An aspartate at the end of a helix, just ahead of a proline-bearing loop and a short strand, marked the site on the bacterial putative ribonuclease VapC against which an antibody Fv was designed.

Target sequence: MKKIQIDTNGYAAFKRNNPIALEILRTAEYIGISVVVIGELLGGFKGGNKEKKNMEELNKFLDSPRVYILQIDEETAEFYAKIYWGLKKKGNPIPSNDMWVAASTMRHGISLFTFDEHFHLIDGLILKNTTF

Starting Fv: VH: EVQLQESGPSLVKPSQTLSLTCSVTGDSGSLDGLSWIRKFPGNKLEYMGYINILGGAYYHPSLKSRISITRDTSKNQYYLQLNSVTTEDTATYYCASKHLDVWGAGTTVTVSS VL: DIVLTQSPATLSVTPGDSVSLSCRASQSIGRYLHWYQQKSHESPRLLIKYASDLESGIPSRFSGSGSGTDFTLSINSVETEDFGMYFCQQSVELPFTFGGGTKLEIK

Predicted complex (target, then binder):
């Protein structure tokens, strides 16, 4: 069963009809979206002038039977700490929200669909191939 | 662990509004939305609708003109309103998680004059 | 709406028998078929998701198979606690729909 999480830039690419994002989301049987990603999306919508349209589109996405909202729990925090320490030892800090997205991906045992190259720095994180 | 419990009247008269509450306890943050389902006499199950964590609702097309699903996040409660009921609305009503993996105990509602 | 047809309507068996319950969809639903058990005076309990994935805490004597339009729930060596109603449910599109149920009863 193909299970992925998307991050904020993956959602944005899907909404812009990026062909890679469209194909990945069409073929995934399970699409996770973290509450961290939802928070970033909602924050971005409030800063723009199309909040009503953007909210309608997000609601339709969240209503899909294939979409699962990924919560942050104690086990997620344990993955976050491992990621944080691993990146600190490498001298490669990344934004905290990206570490939470990676942690939730690993916590749920799925792969991450993202265009953000930061995530390659995280040991044990499985990334969805975006080069096809 | 999340627990769901329905509450409301067991008897409603025809043409009135049926109002039910689903109370959420335990790990309420693990819900990604709340569905309402009913089981008619004769064991037919009907999906009635759903409300997501952002408050957006979906309704079964056959009920759309008379159903409302709402929530109060401060109380961890979800509400079903079904207007203009008839005896055909007699059923056991359940709330459940979005993907129907967690169900409440159910509450039986009889519509009778 | 996607119609799910369950057969047989009633299945009478002795504990220890192995049984198969059928669910047929009116159109292809891929693997988006789920199985529930409902015993008397209880709420439905998820057994199998995505046609064949056993839910955590469900005994291994339960298994599911099929894809597209034809699906089967199998119970290997029925136990006394297995008697009750069994429903299939599709999740390919809203509204979700359920089959009419199969009653598994003691012979």

Numbering runs sequentially along each chain, not by an antibody scheme, and binder residues carry a VH or VL prefix. Initially, CDR-H2 lay against the helix ending in that aspartate, target D63. CDR-H3 hydrogen-bonded to the backbone around target P65, CDR-H1 reached target I69 and Q71, and the VL loops met target P65, R66 and Y68. All structures and binding changes were computed rather than measured, with a model judging each predicted interface.

## Mutant 1: VH N52G

The CDR-H2 swap VH N52G was predicted to be harmless. The asparagine had hydrogen-bonded to target N59 and D63, whereas glycine made no lasting contact. Those bonds apparently added little, perhaps because water could replace them. The starting design remained the baseline.

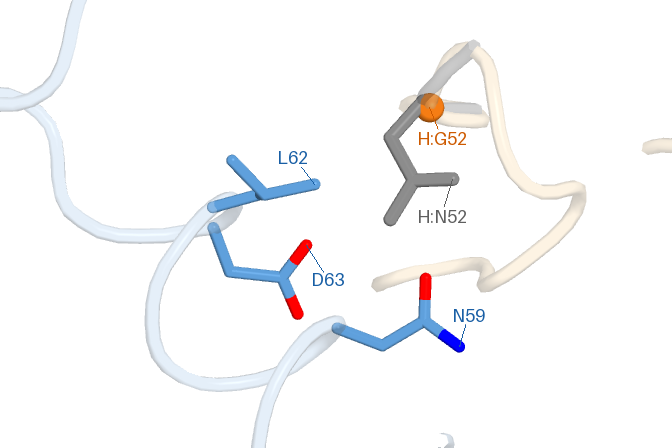
VH N52G beside target N59, L62 and D63, with the old side chain gray, the new one orange and target residues blue. In every panel, a dashed line is a polar contact in that particular model; some don't hold up in repeat predictions, and the text doesn't count them.

## Mutant 2: VL V92L and F96Y

With VL V92L and F96Y in CDR-L3, the Fv was predicted to bind worse. VL F96 had rested against target P65, which VL V92 only grazed. The mutant could not be placed reliably on the target, so no contacts explained the loss. Both swaps were dropped.

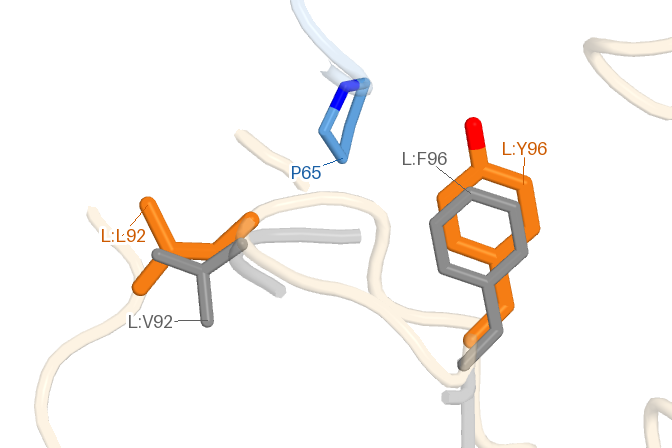
VL V92L and F96Y near target P65.

## Mutant 3: VH Y58R and VL S91A

Pairing VH Y58R with VL S91A was expected to help. In CDR-H2, the tyrosine had no consistent partner, but arginine lay against target D63 and formed a salt bridge. Nearby, VH L54 gained contact with target N59. In CDR-L3, alanine brushed target P65 just as serine had. The charge pair seemed the likelier cause, although neither swap was tested alone. This mutant became the baseline.

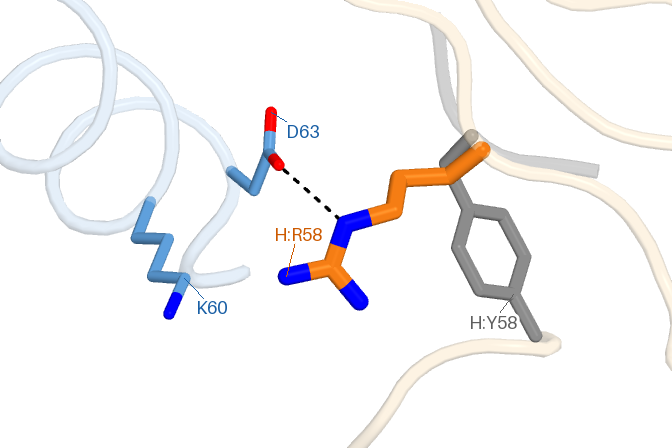
VH Y58R with target K60 and D63.

## Mutant 4: VL A91R and L94K

The CDR-L3 swaps VL A91R and L94K were predicted to be very harmful. Both old residues had lightly touched target P65, and VL L94 also grazed target D63. No dependable pose emerged for the mutant. Two long, charged side chains may have been hard to accommodate beside the proline, and neither was kept.

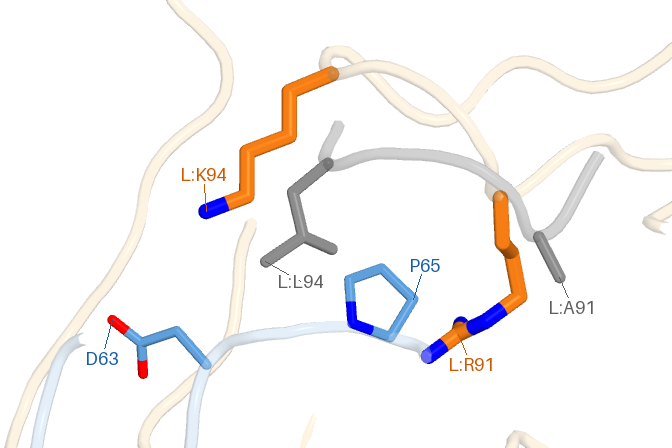
VL A91R and L94K laid onto the baseline pose, with target D63 and P65.

## Mutant 5: VH Y50D and VL L94R

A mutant carrying VH Y50D and VL L94R was predicted to bind far worse. The CDR-H2 tyrosine had leaned on target D63 and hydrogen-bonded to it, whereas aspartate put one negative charge beside another. The new arginine reached target D63 and bonded to its backbone, but CDR-H3 lost hydrogen bonds to the backbone of target S64, P65 and V67. Repulsion plausibly unsettled the interface, though the arginine may have contributed. The baseline stood.

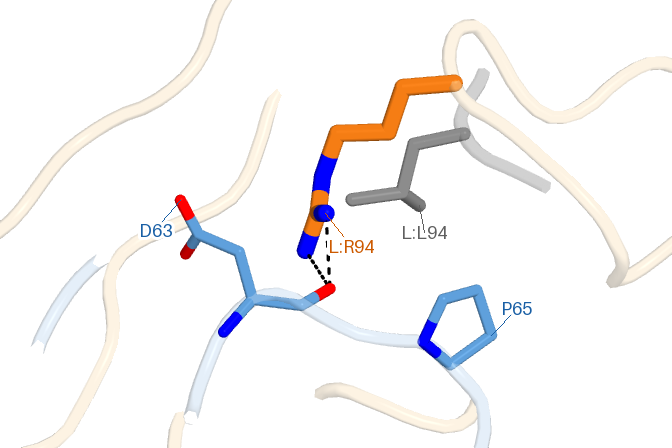
VL L94R beside target D63 and P65.

## Mutant 6: VH D32N and VL F96L

Together, VH D32N and VL F96L were predicted to be very helpful. In CDR-H1, asparagine preserved the aspartate's contact with target I69 and added a hydrogen bond to its backbone. An amide can donate to a strand's carbonyl, as a charged carboxylate cannot. In CDR-L3, leucine touched target P65 more lightly than phenylalanine had. The new bond offered a reasonable explanation, but the swaps were not separated. Both entered the baseline.

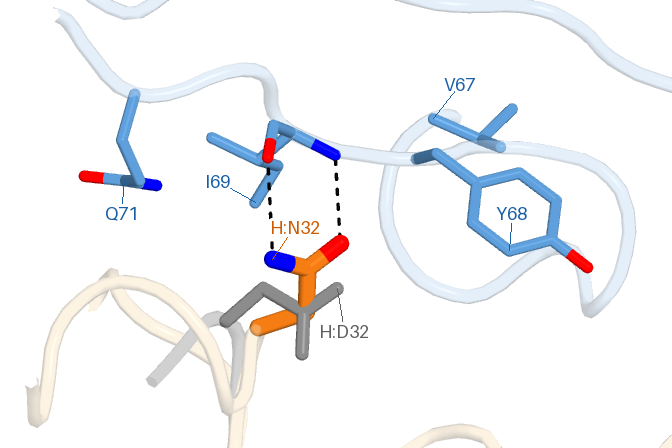
VH D32N with target V67, Y68, I69 and Q71.

## Mutant 7: VH G56S

The single swap VH G56S gave an Fv predicted to bind better. Glycine had scarcely reached target N59, while serine settled against it, probably improving the fit of CDR-H2 to the helix. The gain came even though VH N52 lost its bond to target D63 and VH L54 its contact with target N59. The serine was carried forward.

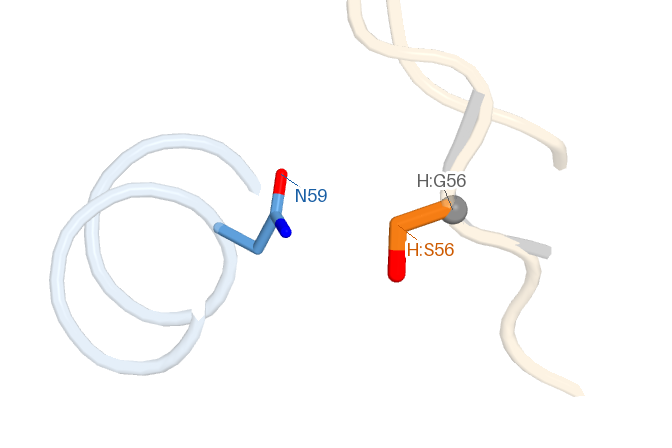
VH G56S next to target N59.

## Mutant 8: VL A91D and L94I

Combining VL A91D with L94I was expected to hurt. Aspartate pressed more closely on target P65 than alanine had, but isoleucine lost the contact that leucine by then made with target D63. Either a carboxylate against a nonpolar ring or the lost packing could have been responsible. The baseline was unchanged.

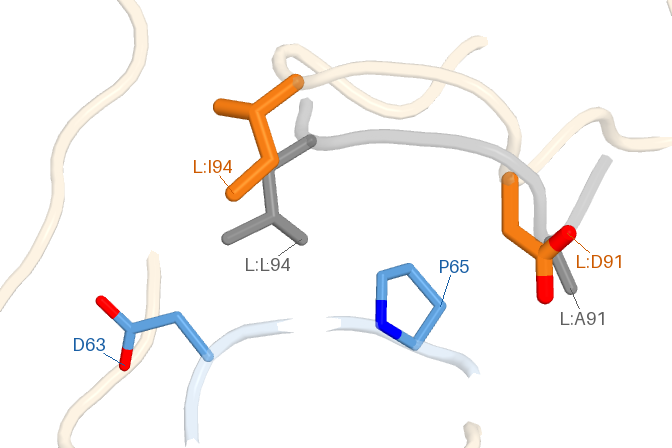
VL A91D and L94I with target D63 and P65.

## Mutant 9: VH K98R and VL R31I

Predicted binding stayed about the same after VH K98R and VL R31I. The CDR-H3 lysine had hydrogen-bonded to the backbone of target L62, S64 and V67. Arginine bonded to the backbone of target D63 instead, and VH Y50 stopped packing against that residue. In CDR-L1, isoleucine replaced a salt bridge to target E29 with simple packing. The new contacts may have offset the old, and neither swap was adopted.

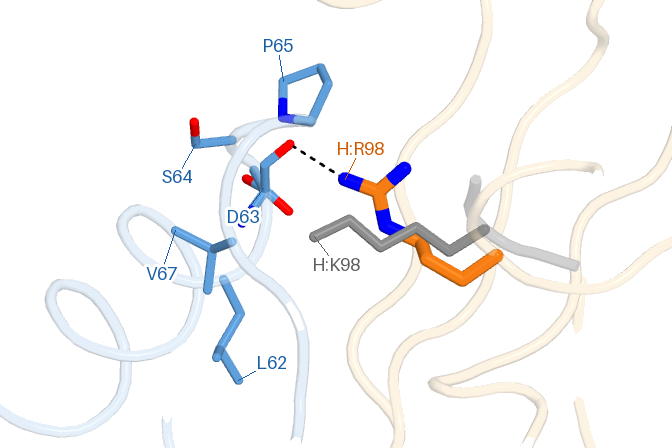
VH K98R among target L62, D63, S64, P65 and V67.

## Mutant 10: VH N52E and H99E

VH N52E and H99E were expected to hurt badly. VH N52 had bonded to target N59, while VH H99 in CDR-H3 had bonded to the backbone of target P65 and V67 and packed against target P65 and Y68. The mutant's pose was too uncertain to read. Glutamate cannot donate to backbone carbonyls, which may have mattered at VH 99. Since glycine had been tolerated at VH 52, any harm there more likely came from added bulk or charge near target D63. The pair was discarded.

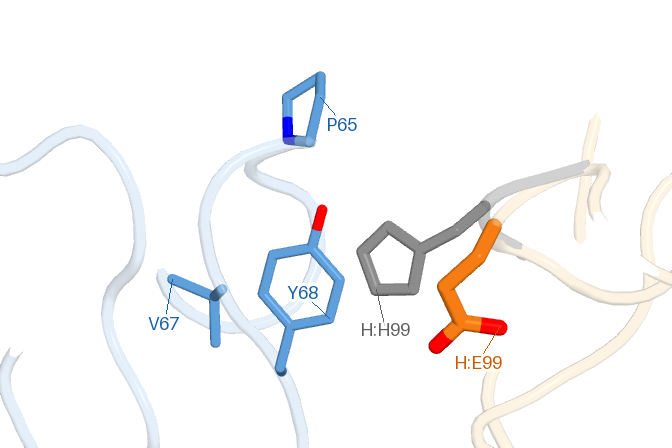
VH H99E laid onto the baseline pose, with target P65, V67 and Y68.

## Mutant 11: VH N32L and VL Y32H

With VH N32L and VL Y32H, the design was predicted to bind much worse. Leucine contacted target I69 and Q71 but could not reproduce the asparagine's bond to the strand backbone. In CDR-L1, histidine retained the tyrosine's contacts with target E29 and R66. As in mutant 6, the evidence pointed to the VH N32 hydrogen bond without isolating it. The baseline held.

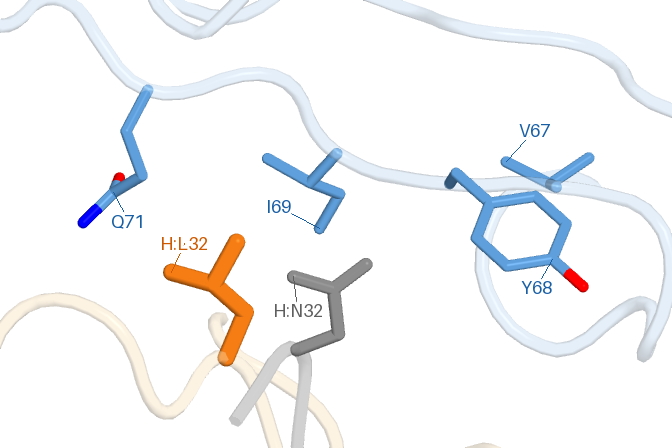
VH N32L beside target V67, Y68, I69 and Q71.

## Mutant 12: VL R31I

On its own, VL R31I was predicted to be harmless. The salt bridge to target E29 again gave way to packing, suggesting that this charge pair was worth little, as is common for salt bridges exposed to water. By inference, VH K98R had also been roughly neutral in mutant 9. The baseline kept VL R31.

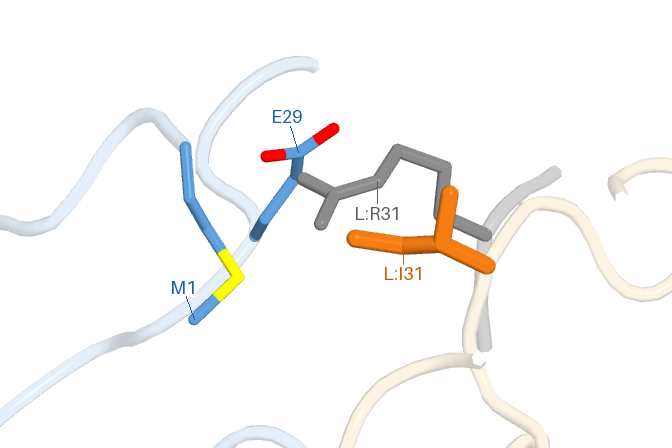
VL R31I near target M1 and E29.

## Mutant 13: VH Y50L and K98M

VH Y50L with K98M was expected neither to help nor to hurt. Leucine still lay against target D63, though without the tyrosine's hydrogen bond. Methionine gave up the lysine's backbone bonds and only skimmed target L62 and D63. VH N52 regained its bond to target D63, but the contacts did not fully explain such tolerance. Neither swap was retained.

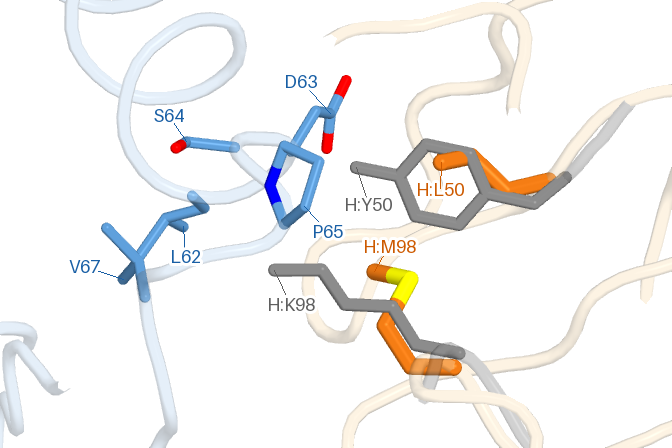
VH Y50L and K98M with target L62, D63, S64, P65 and V67.

## Mutant 14: VH R58K

The swap VH R58K made little difference to predicted binding. Lysine only grazed target D63, losing the arginine's salt bridge, and VH H99 no longer packed against target P65. Meanwhile, VH N52 recovered its bond to target D63. That bond, or simply a positive charge remaining nearby, may have compensated. Arginine stayed in the baseline.

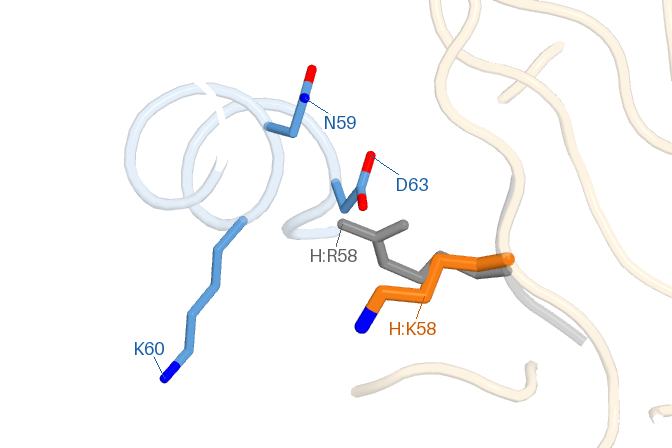
VH R58K beside target N59, K60 and D63.

## What the target favored

The best design was mutant 7, which carried VH D32N, G56S and Y58R with VL S91A and F96L. It was predicted to bind far better than the starting Fv, and its interface was modelled with confidence.

Final Fv: VH: EVQLQESGPSLVKPSQTLSLTCSVTGDSGSLNGLSWIRKFPGNKLEYMGYINILGSARYHPSLKSRISITRDTSKNQYYLQLNSVTTEDTATYYCASKHLDVWGAGTTVTVSS VL: DIVLTQSPATLSVTPGDSVSLSCRASQSIGRYLHWYQQKSHESPRLLIKYASDLESGIPSRFSGSGSGTDFTLSINSVETEDFGMYFCQQAVELPLTFGGGTKLEIK

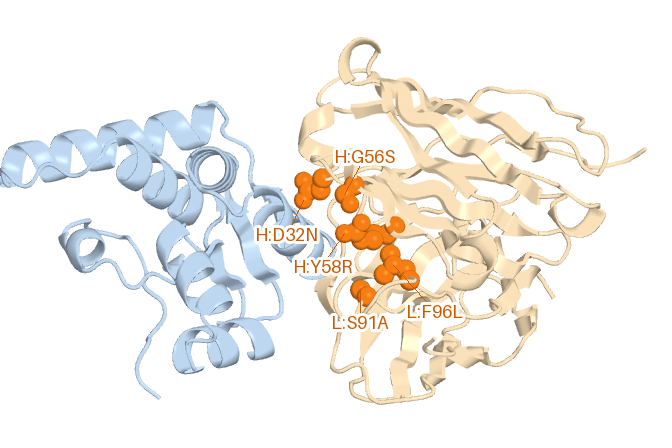
The final complex, with the target pale blue, the binder pale orange and side chains that differ from the start as orange spheres.

Along the target's loop and strand, the predictions favored side chains able to hydrogen-bond to backbone: asparagine at VH 32 for target I69, and histidine at VH 99 for target P65 and V67. Along the helix, they favored serine at VH 56 against target N59, with a positive residue at VH 58 and an uncharged packing residue at VH 50 near target D63. In CDR-L3, a small residue at VL 91 and leucines at VL 94 and 96 suited the surface around target D63 and P65. Of the gains, only that from VH G56S was isolated.

The hydrogen bonds of VH N52 and K98 and the salt bridge of VL R31 appeared replaceable. The predictions disfavored acidic residues near target D63 or at VH 99, charged residues at VL 91 and 94, and a nonpolar replacement for VH N32, although each of those warnings rested on paired swaps.